The starting design is an 89-residue helical minibinder that lays its first two helices against adenosylcobinamide kinase from Eubacteriales.

Target sequence: MILIIGGNSQGKLQFAQEMLQIENEMISDGGTCQLEEAFEKPLLNNLHLLISRLKQQGLDPYSFIEQGIENKPEITIICDELGLGVVPIDREERELQELTGRLLCDLARRAAQVYRVHCSIPVKIKG

Starting binder sequence: SSLLEKALLFIHEAFTKLVNAFLETVTDVDDLIDFIELYVKKQNELFDFVEDKGDNLTKKDLKKVAKRIKKFYKKIAKKFPFLKDLINQ

Structure prediction before any mutation:
Amino acid sequence: MILIIGGNSQGKLQFAQEMLQIENEMISDGGTCQLEEAFEKPLLNNLHLLISRLKQQGLDPYSFIEQGIENKPEITIICDELGLGVVPIDREERELQELTGRLLCDLARRAAQVYRVHCSIPVKIKG
Amino acid sequence: SSLLEKALLFIHEAFTKLVNAFLETVTDVDDLIDFIELYVKKQNELFDFVEDKGDNLTKKDLKKVAKRIKKFYKKIAKKFPFLKDLINQ
């Protein structure tokens, strides 16, 4: 799988669409898609929002994402990094940020390639 | 509760500064992974310390938090030398 990280609105989606040469119909939005369909398309955007939704539903995000990647091993996944550089004061927000950070570490270890996009400039940090 | 609010803000500001400094300089995935694992553990220890004390939190406790943050910054600067100038300000 390919992992793309960076801050919100840093150009991650545009970079991914250009790299994969795909249209909007081939993108799942982690914030709005049906959960069962999250890993069916070549590109999954907003993984951090999917993680939040899975947690709210009482589902295990580790198991859900692991199974999704197993079913589509060549998927490209986009996720916001490290809460956009802000450490929340609110305990529930900190717990979600910690969960997302730990998941990103696991995904970065699994990924064949990792890109970090900052100010629309992608840098390959793995692969 | 006022002292607790100040402690929470102090930890928030210290760790937000650290995370931003790291994100401006990181170029390697192994450094990213190592940093995430280190800072999450330390920030959780400090937030838990002050939250568990709650209304019983003292000014001496805040000095202890400040010392632990200073120690952590030194460890981070040693492990990630590219951060040294950014976090010693």

Helix 1 follows a target loop containing V87 and I89, then reaches target R116. Helix 2 begins with a backbone hydrogen bond between binder V29 and target I125. It continues along a target helix, setting binder I33 and I36 against target C105 and pairing acidic side chains with target R91, R94 and R109.

Every statement about binding here, like every structure, comes from computation rather than measurement. Each round mutates the parent sequence, the best binder found up to that point.

## Round 1: T27I and F47E

What follows from making T27I in a binder loop and F47E in helix 2? Predicted binding stays about the same, and the parent sequence is kept. Position 27 only grazes the target either way. At 47, packing against target R94 gives way to a salt bridge with it, possibly an even trade.

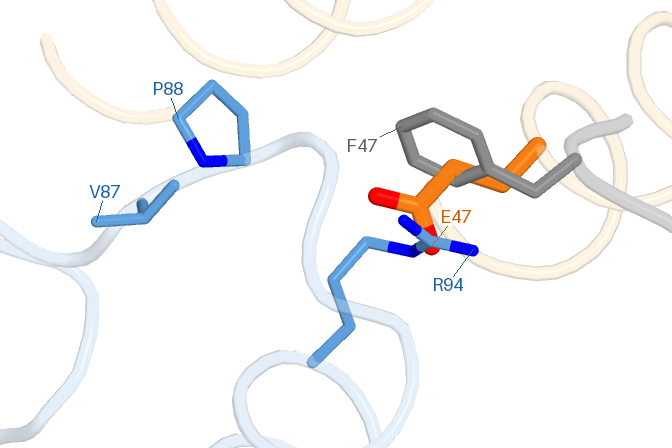
F47E beside target V87, P88 and R94, with the old side chain gray, the new one orange and target residues blue. Here and below, any dashes link polar atoms that lie close in one sampled model; the text counts only contacts that most of the models share.

## Round 2: L23F and E24D

How do L23F and E24D in helix 1 fare? They leave predicted binding essentially unchanged and are not adopted. Phenylalanine touches target E81 and R116 just as leucine does, and the hydrogen bond to R116 comes from the backbone, which both provide. Position 24 remains peripheral.

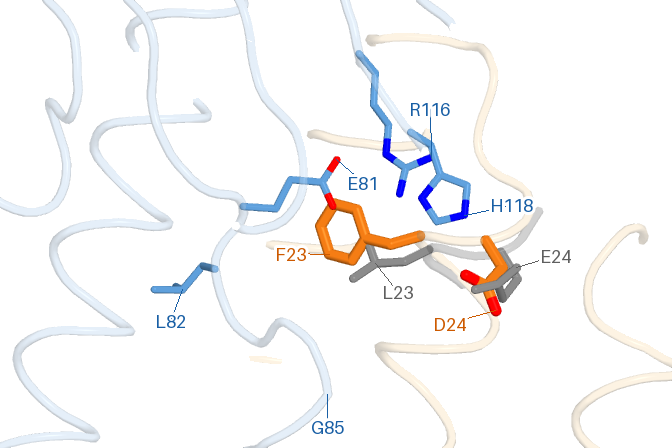
L23F and E24D near target E81, R116 and H118.

## Round 3: Y39E and V40T

What happens when helix 2 takes Y39E and V40T? The pair is predicted to weaken binding and is dropped. Binder position 40 loses its packing on target E98, and the binder shifts, making new contacts with target L84, G85 and V86. Less hydrophobic surface may seat the helix less well, though either mutation could be responsible.

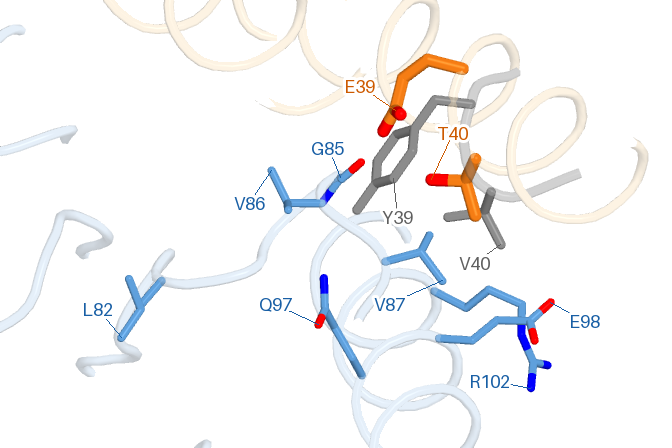
Y39E and V40T with target L82, G85, Q97 and E98.

## Round 4: T16N and I36W

Do T16N and I36W change anything? Predicted binding is about level, so the parent sequence stands. Tryptophan keeps the contacts with target G101 and C105 and adds E98 and R102, but binder I33 leaves target A108, which may offset them. Position 16 makes only glancing contact.

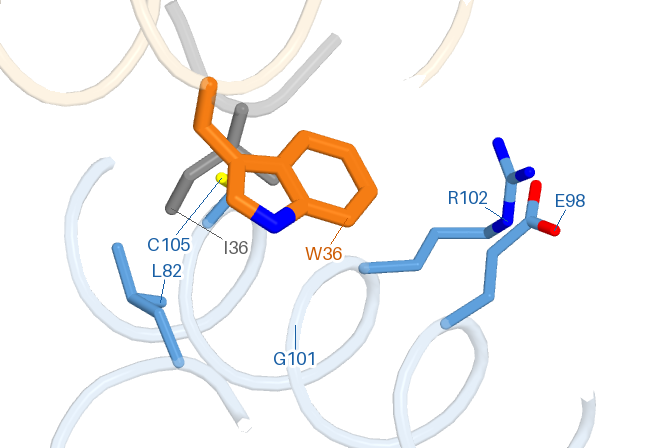
I36W with target E98, G101, R102 and C105.

## Round 5: H12Y and I33Y

What do two tyrosines, H12Y and I33Y, bring? The result is a large predicted loss, and both are discarded. In the parent sequence, H12 hydrogen-bonds to the backbone of target V87, and I33 rests on target C105, A108 and R109. The mutant cannot be placed reliably, so crowding by either ring is only a guess.

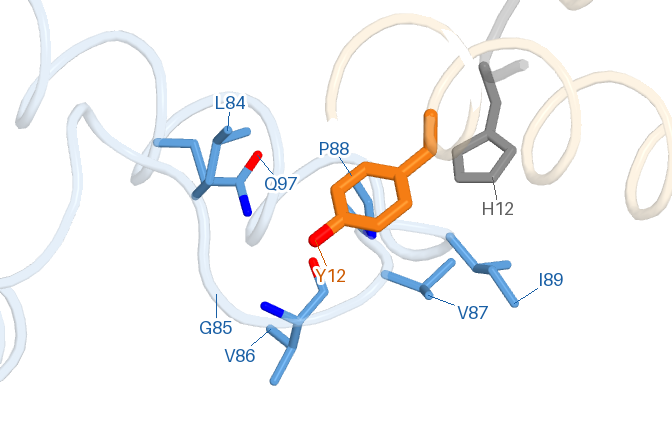
H12Y by the target loop holding V87, P88 and I89.

## Round 6: D28P and I36M

Where do D28P and I36M lead? Predicted binding is weaker, and neither is kept. Methionine adds target L84 to the contacts at position 36 and others appear nearby, while binder L23 loses target E81. Proline may constrain the loop before helix 2, but the contacts do not clearly explain the loss.

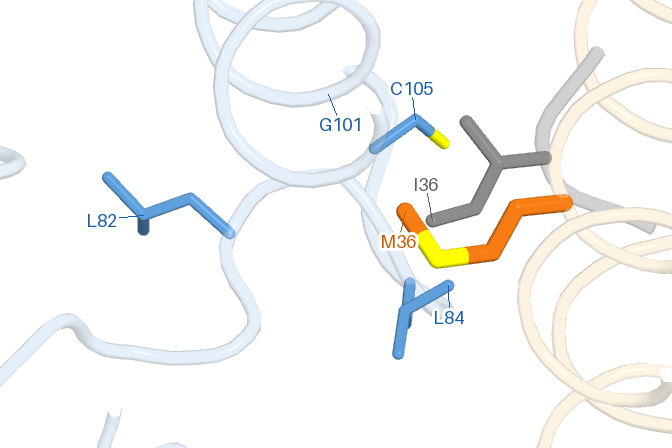
I36M with target L82, L84, G101 and C105.

## Round 7: L32Q

What is the effect of L32Q alone, in helix 2? It is predicted to weaken binding greatly, so leucine stays. Binder L32 only brushes target I5 and I125, yet the mutant has no dependable docked position. Leucine may complete a hydrophobic patch or support the binder's own fold, roles a polar amide would fill poorly.

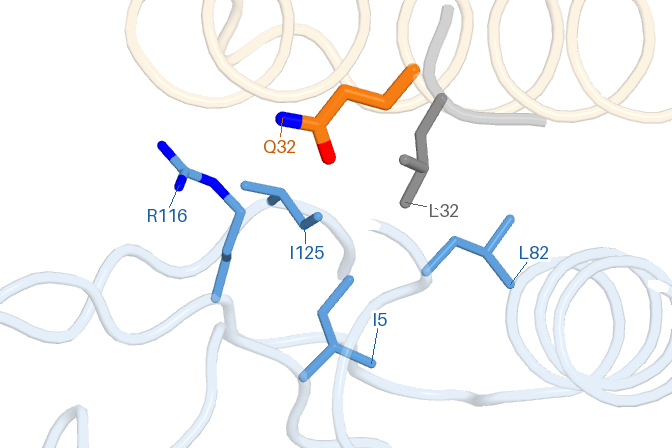
L32Q near target I5, L82, R116 and I125.

## Round 8: L32R and Y39R

How does the binder respond to L32R with Y39R? Predicted binding is far weaker, and the pair is set aside. No trustworthy complex emerges. Binder Y39 had lain lightly against target L82 and Q97, and its share is unknown, but round 7 suggests that losing the hydrophobic residue at 32 could be enough.

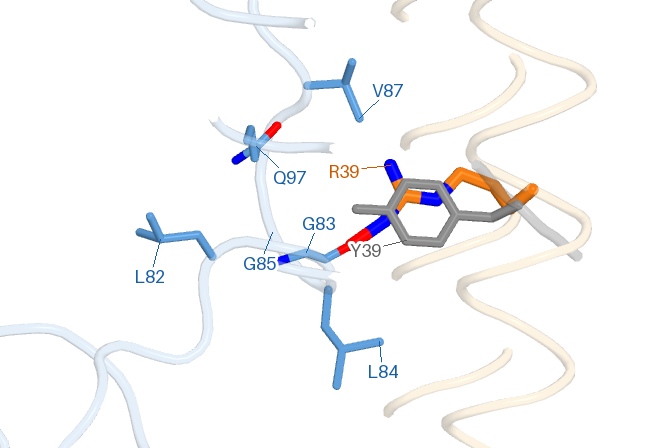
Y39R near target L82, G85 and Q97.

## Round 9: V29I

Does the extra carbon of V29I matter? It brings a predicted loss, and valine is retained. Isoleucine still touches target I125 and K126 and also reaches A108, but the backbone hydrogen bond with I125 disappears. The larger side chain probably nudges the two backbones apart.

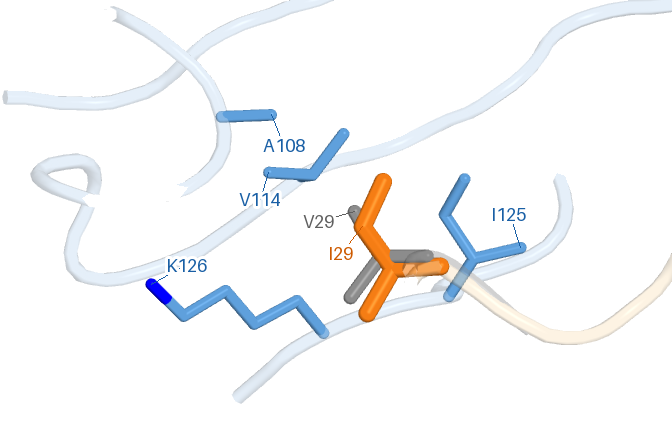
V29I with target A108, V114, I125 and K126.

## Round 10: V29Y and I33Y

What comes of pairing V29Y with I33Y? Predicted binding falls sharply, and the parent sequence remains. The original side chains fit against target I125 and K126 and against target C105, A108 and R109, respectively; the mutant's placement is uncertain. Excess bulk is plausible, but I33Y, shared with round 5, is not isolated in either round.

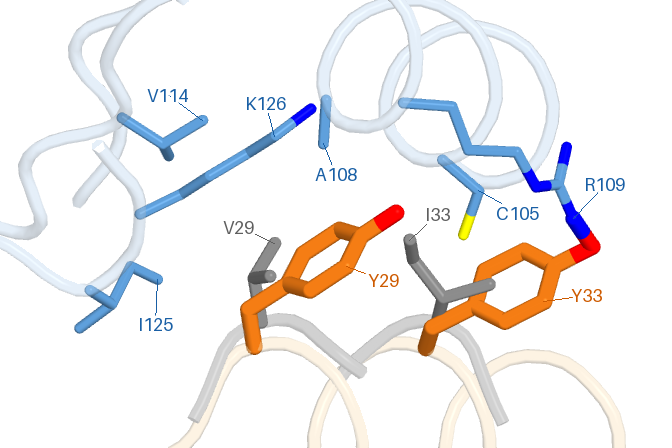
V29Y and I33Y with target C105, A108, R109 and I125.

## Round 11: L8K and H12S

What do L8K and H12S do in helix 1? Together they are predicted to strengthen binding, and both enter the parent sequence. Lysine, with its long aliphatic stem, packs against target I89 as leucine did. Serine keeps the hydrogen bond to the target V87 backbone while giving up contact with I89. A small polar residue may suit this loop, but the credit cannot be divided.

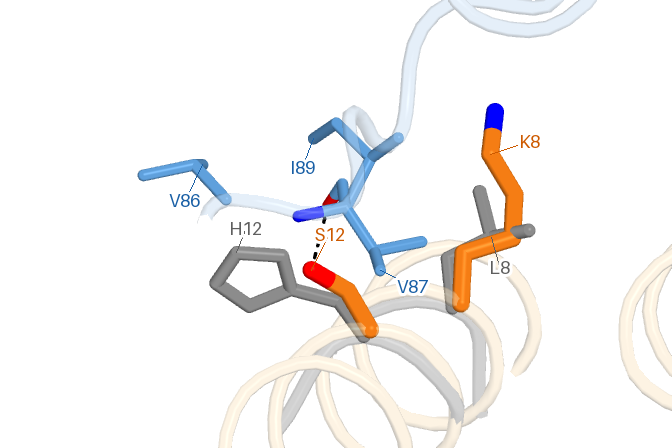
H12S and L8K beside target V86, V87 and I89.

## Round 12: K6E and I87L

How about K6E in helix 1 with I87L in helix 4? There is no clear change in predicted binding, and neither is carried forward. Neither position holds a lasting contact with the target, before or after. The salt bridge from binder D48 to target R91 lapses without evident cost.

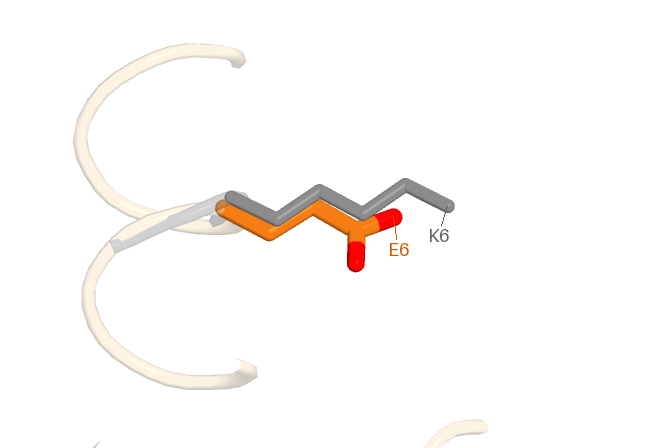
K6E, with no target residue close enough to be drawn.

## Round 13: N20H and N44R

What results from replacing two asparagines, through N20H and N44R? A predicted gain makes this the new parent sequence. Histidine preserves both the packing on target G85 and the hydrogen bond to its backbone. Arginine turns a hydrogen bond with target E98 into a salt bridge with added packing, though it approaches the like charge of target R102. That bridge is a plausible cause, but H20 may contribute.

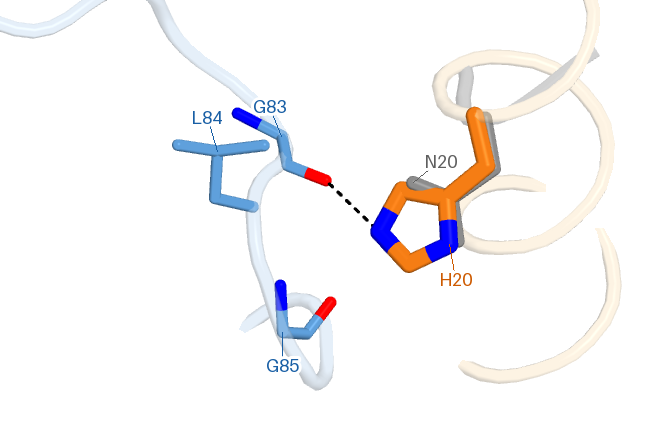
N20H beside target G83, L84 and G85.

## Round 14: S12K and R44N

What if S12K accompanies the reversal R44N? Predicted binding is weaker, so S12 and R44 stay. Lysine keeps the hydrogen bond to target V87 and adds packing there and on I89, while position 44 returns to a hydrogen bond with target E98. This fits a useful salt bridge, a preference for a small residue at 12, or both.

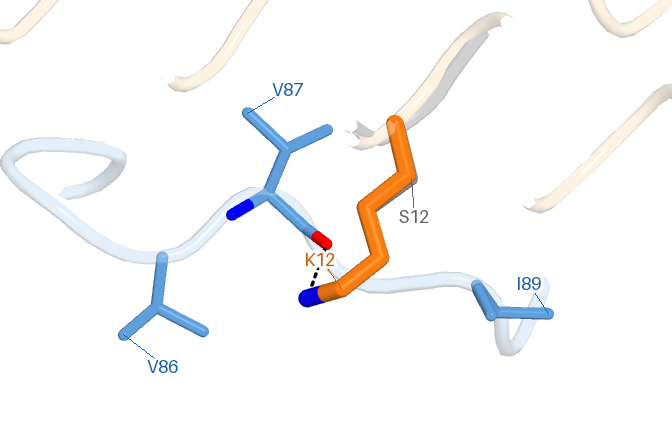
S12K beside target V86, V87 and I89.

## Round 15: I36F

How does I36F perform by itself? Predicted binding hardly moves, and isoleucine is kept. The ring holds on to target G101 and C105 and exchanges target L82 for R102. As with tryptophan, binder I33 loses target A108, suggesting that an aromatic residue here merely redistributes the packing.

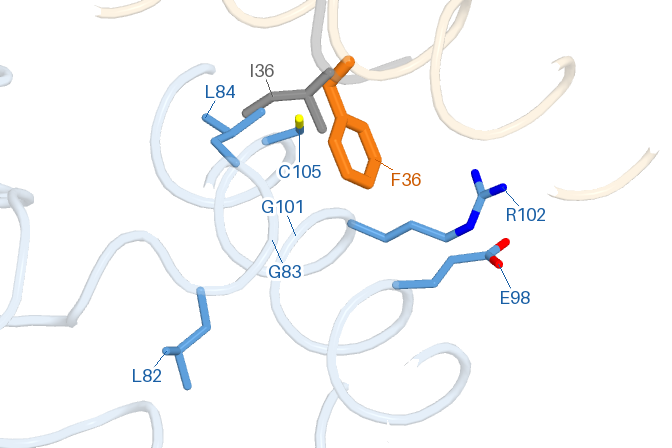
I36F with target L82, G101, R102 and C105.

## Round 16: D48L

What does removing a charge with D48L do? It is roughly neutral for predicted binding and is not taken up. Binder D48 has no persistent target contact in this parent sequence, and leucine only skims target R91. The intermittent salt bridge to that arginine appears dispensable.

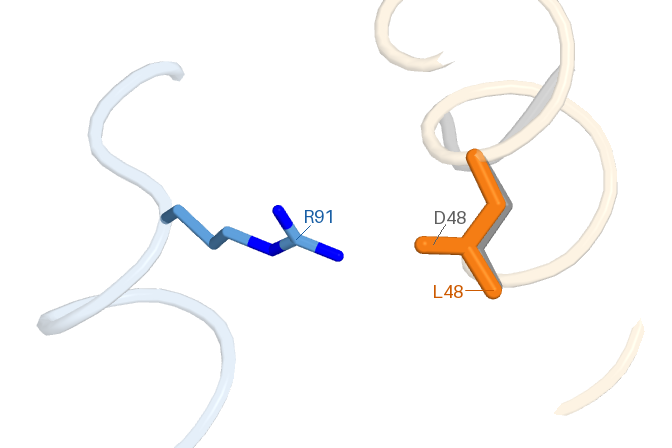
D48L near target R91.

## Round 17: Q43Y and F47Y

How do Q43Y and F47Y affect the interface? They are predicted to weaken binding and are left behind. Both positions still lie against target R94, and Y43 adds target V87, so the contacts offer no clear reason for the loss.

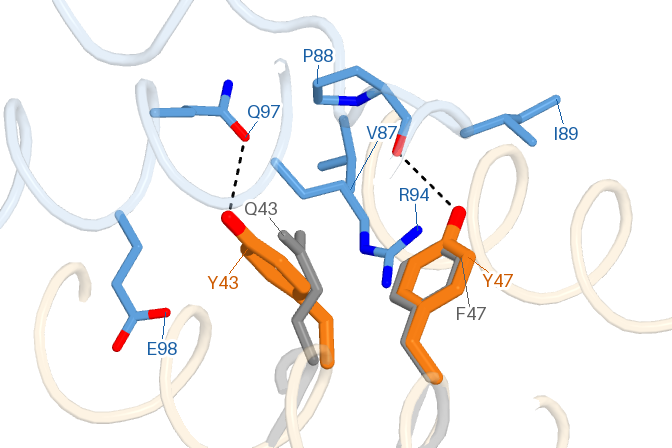
Q43Y and F47Y with target V87, R94 and Q97.

## Round 18: V19Q

What happens with V19Q in helix 1? Predicted binding is stronger, and the mutation is kept. Valine scarcely reaches target L82, whereas glutamine packs against both L82 and G85, and binder V40 gains contact with target R102. The longer side chain probably fills a gap, with an amide that is compatible with the loop's polar backbone.

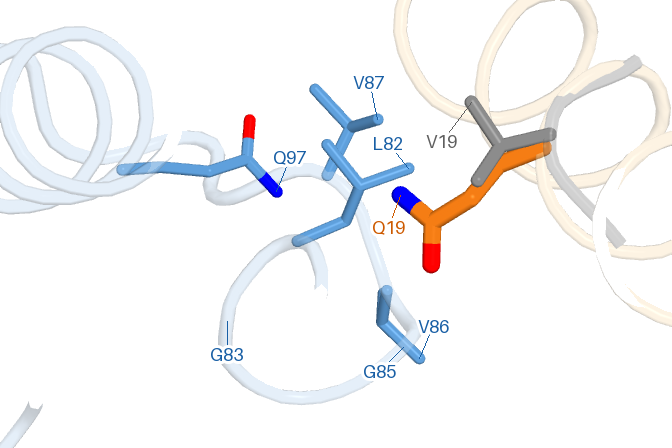
V19Q with target L82, G85 and V87.

## What this target wants

The best design carries L8K, H12S, V19Q, N20H and N44R. Its predicted binding is far stronger than that of the start, and its interface is modelled with confidence.

Final binder sequence: SSLLEKAKLFISEAFTKLQHAFLETVTDVDDLIDFIELYVKKQRELFDFVEDKGDNLTKKDLKKVAKRIKKFYKKIAKKFPFLKDLINQ

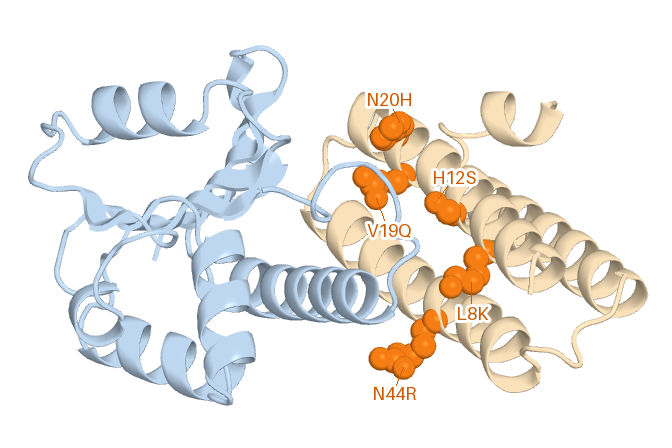
The whole final complex, with the target pale blue, the binder pale orange and side chains that differ from the start as orange spheres.

Along the target loop from E81 to I89, the predictions favor polar helix 1 residues that meet the exposed backbone: binder S12 and T16 hydrogen-bond to target V87, and binder H20 to target G85. Binder Q19 supplies reach toward target L82, while binder K8 and L9 cover target I89.

At the start of helix 2, they favor aliphatic side chains of modest size: binder V29, with its backbone bond to target I125, then L32, and I33 and I36 against target C105. Around these, they favor complementary charges, with binder E37 facing target R109, binder R44 facing target E98, and binder E51 facing target R91 and R94. Binder position 48 is more forgiving, and position 36 accepts aromatic rings without benefit.

The predictions disfavor a polar residue at binder position 32 and extra bulk at 29. They also count against tyrosine at 33 and the pairs Y39E with V40T, D28P with I36M, and Q43Y with F47Y, although none of those mutations is tested alone. Added contacts do not by themselves bring a predicted gain, and a residue with little contact can still matter greatly.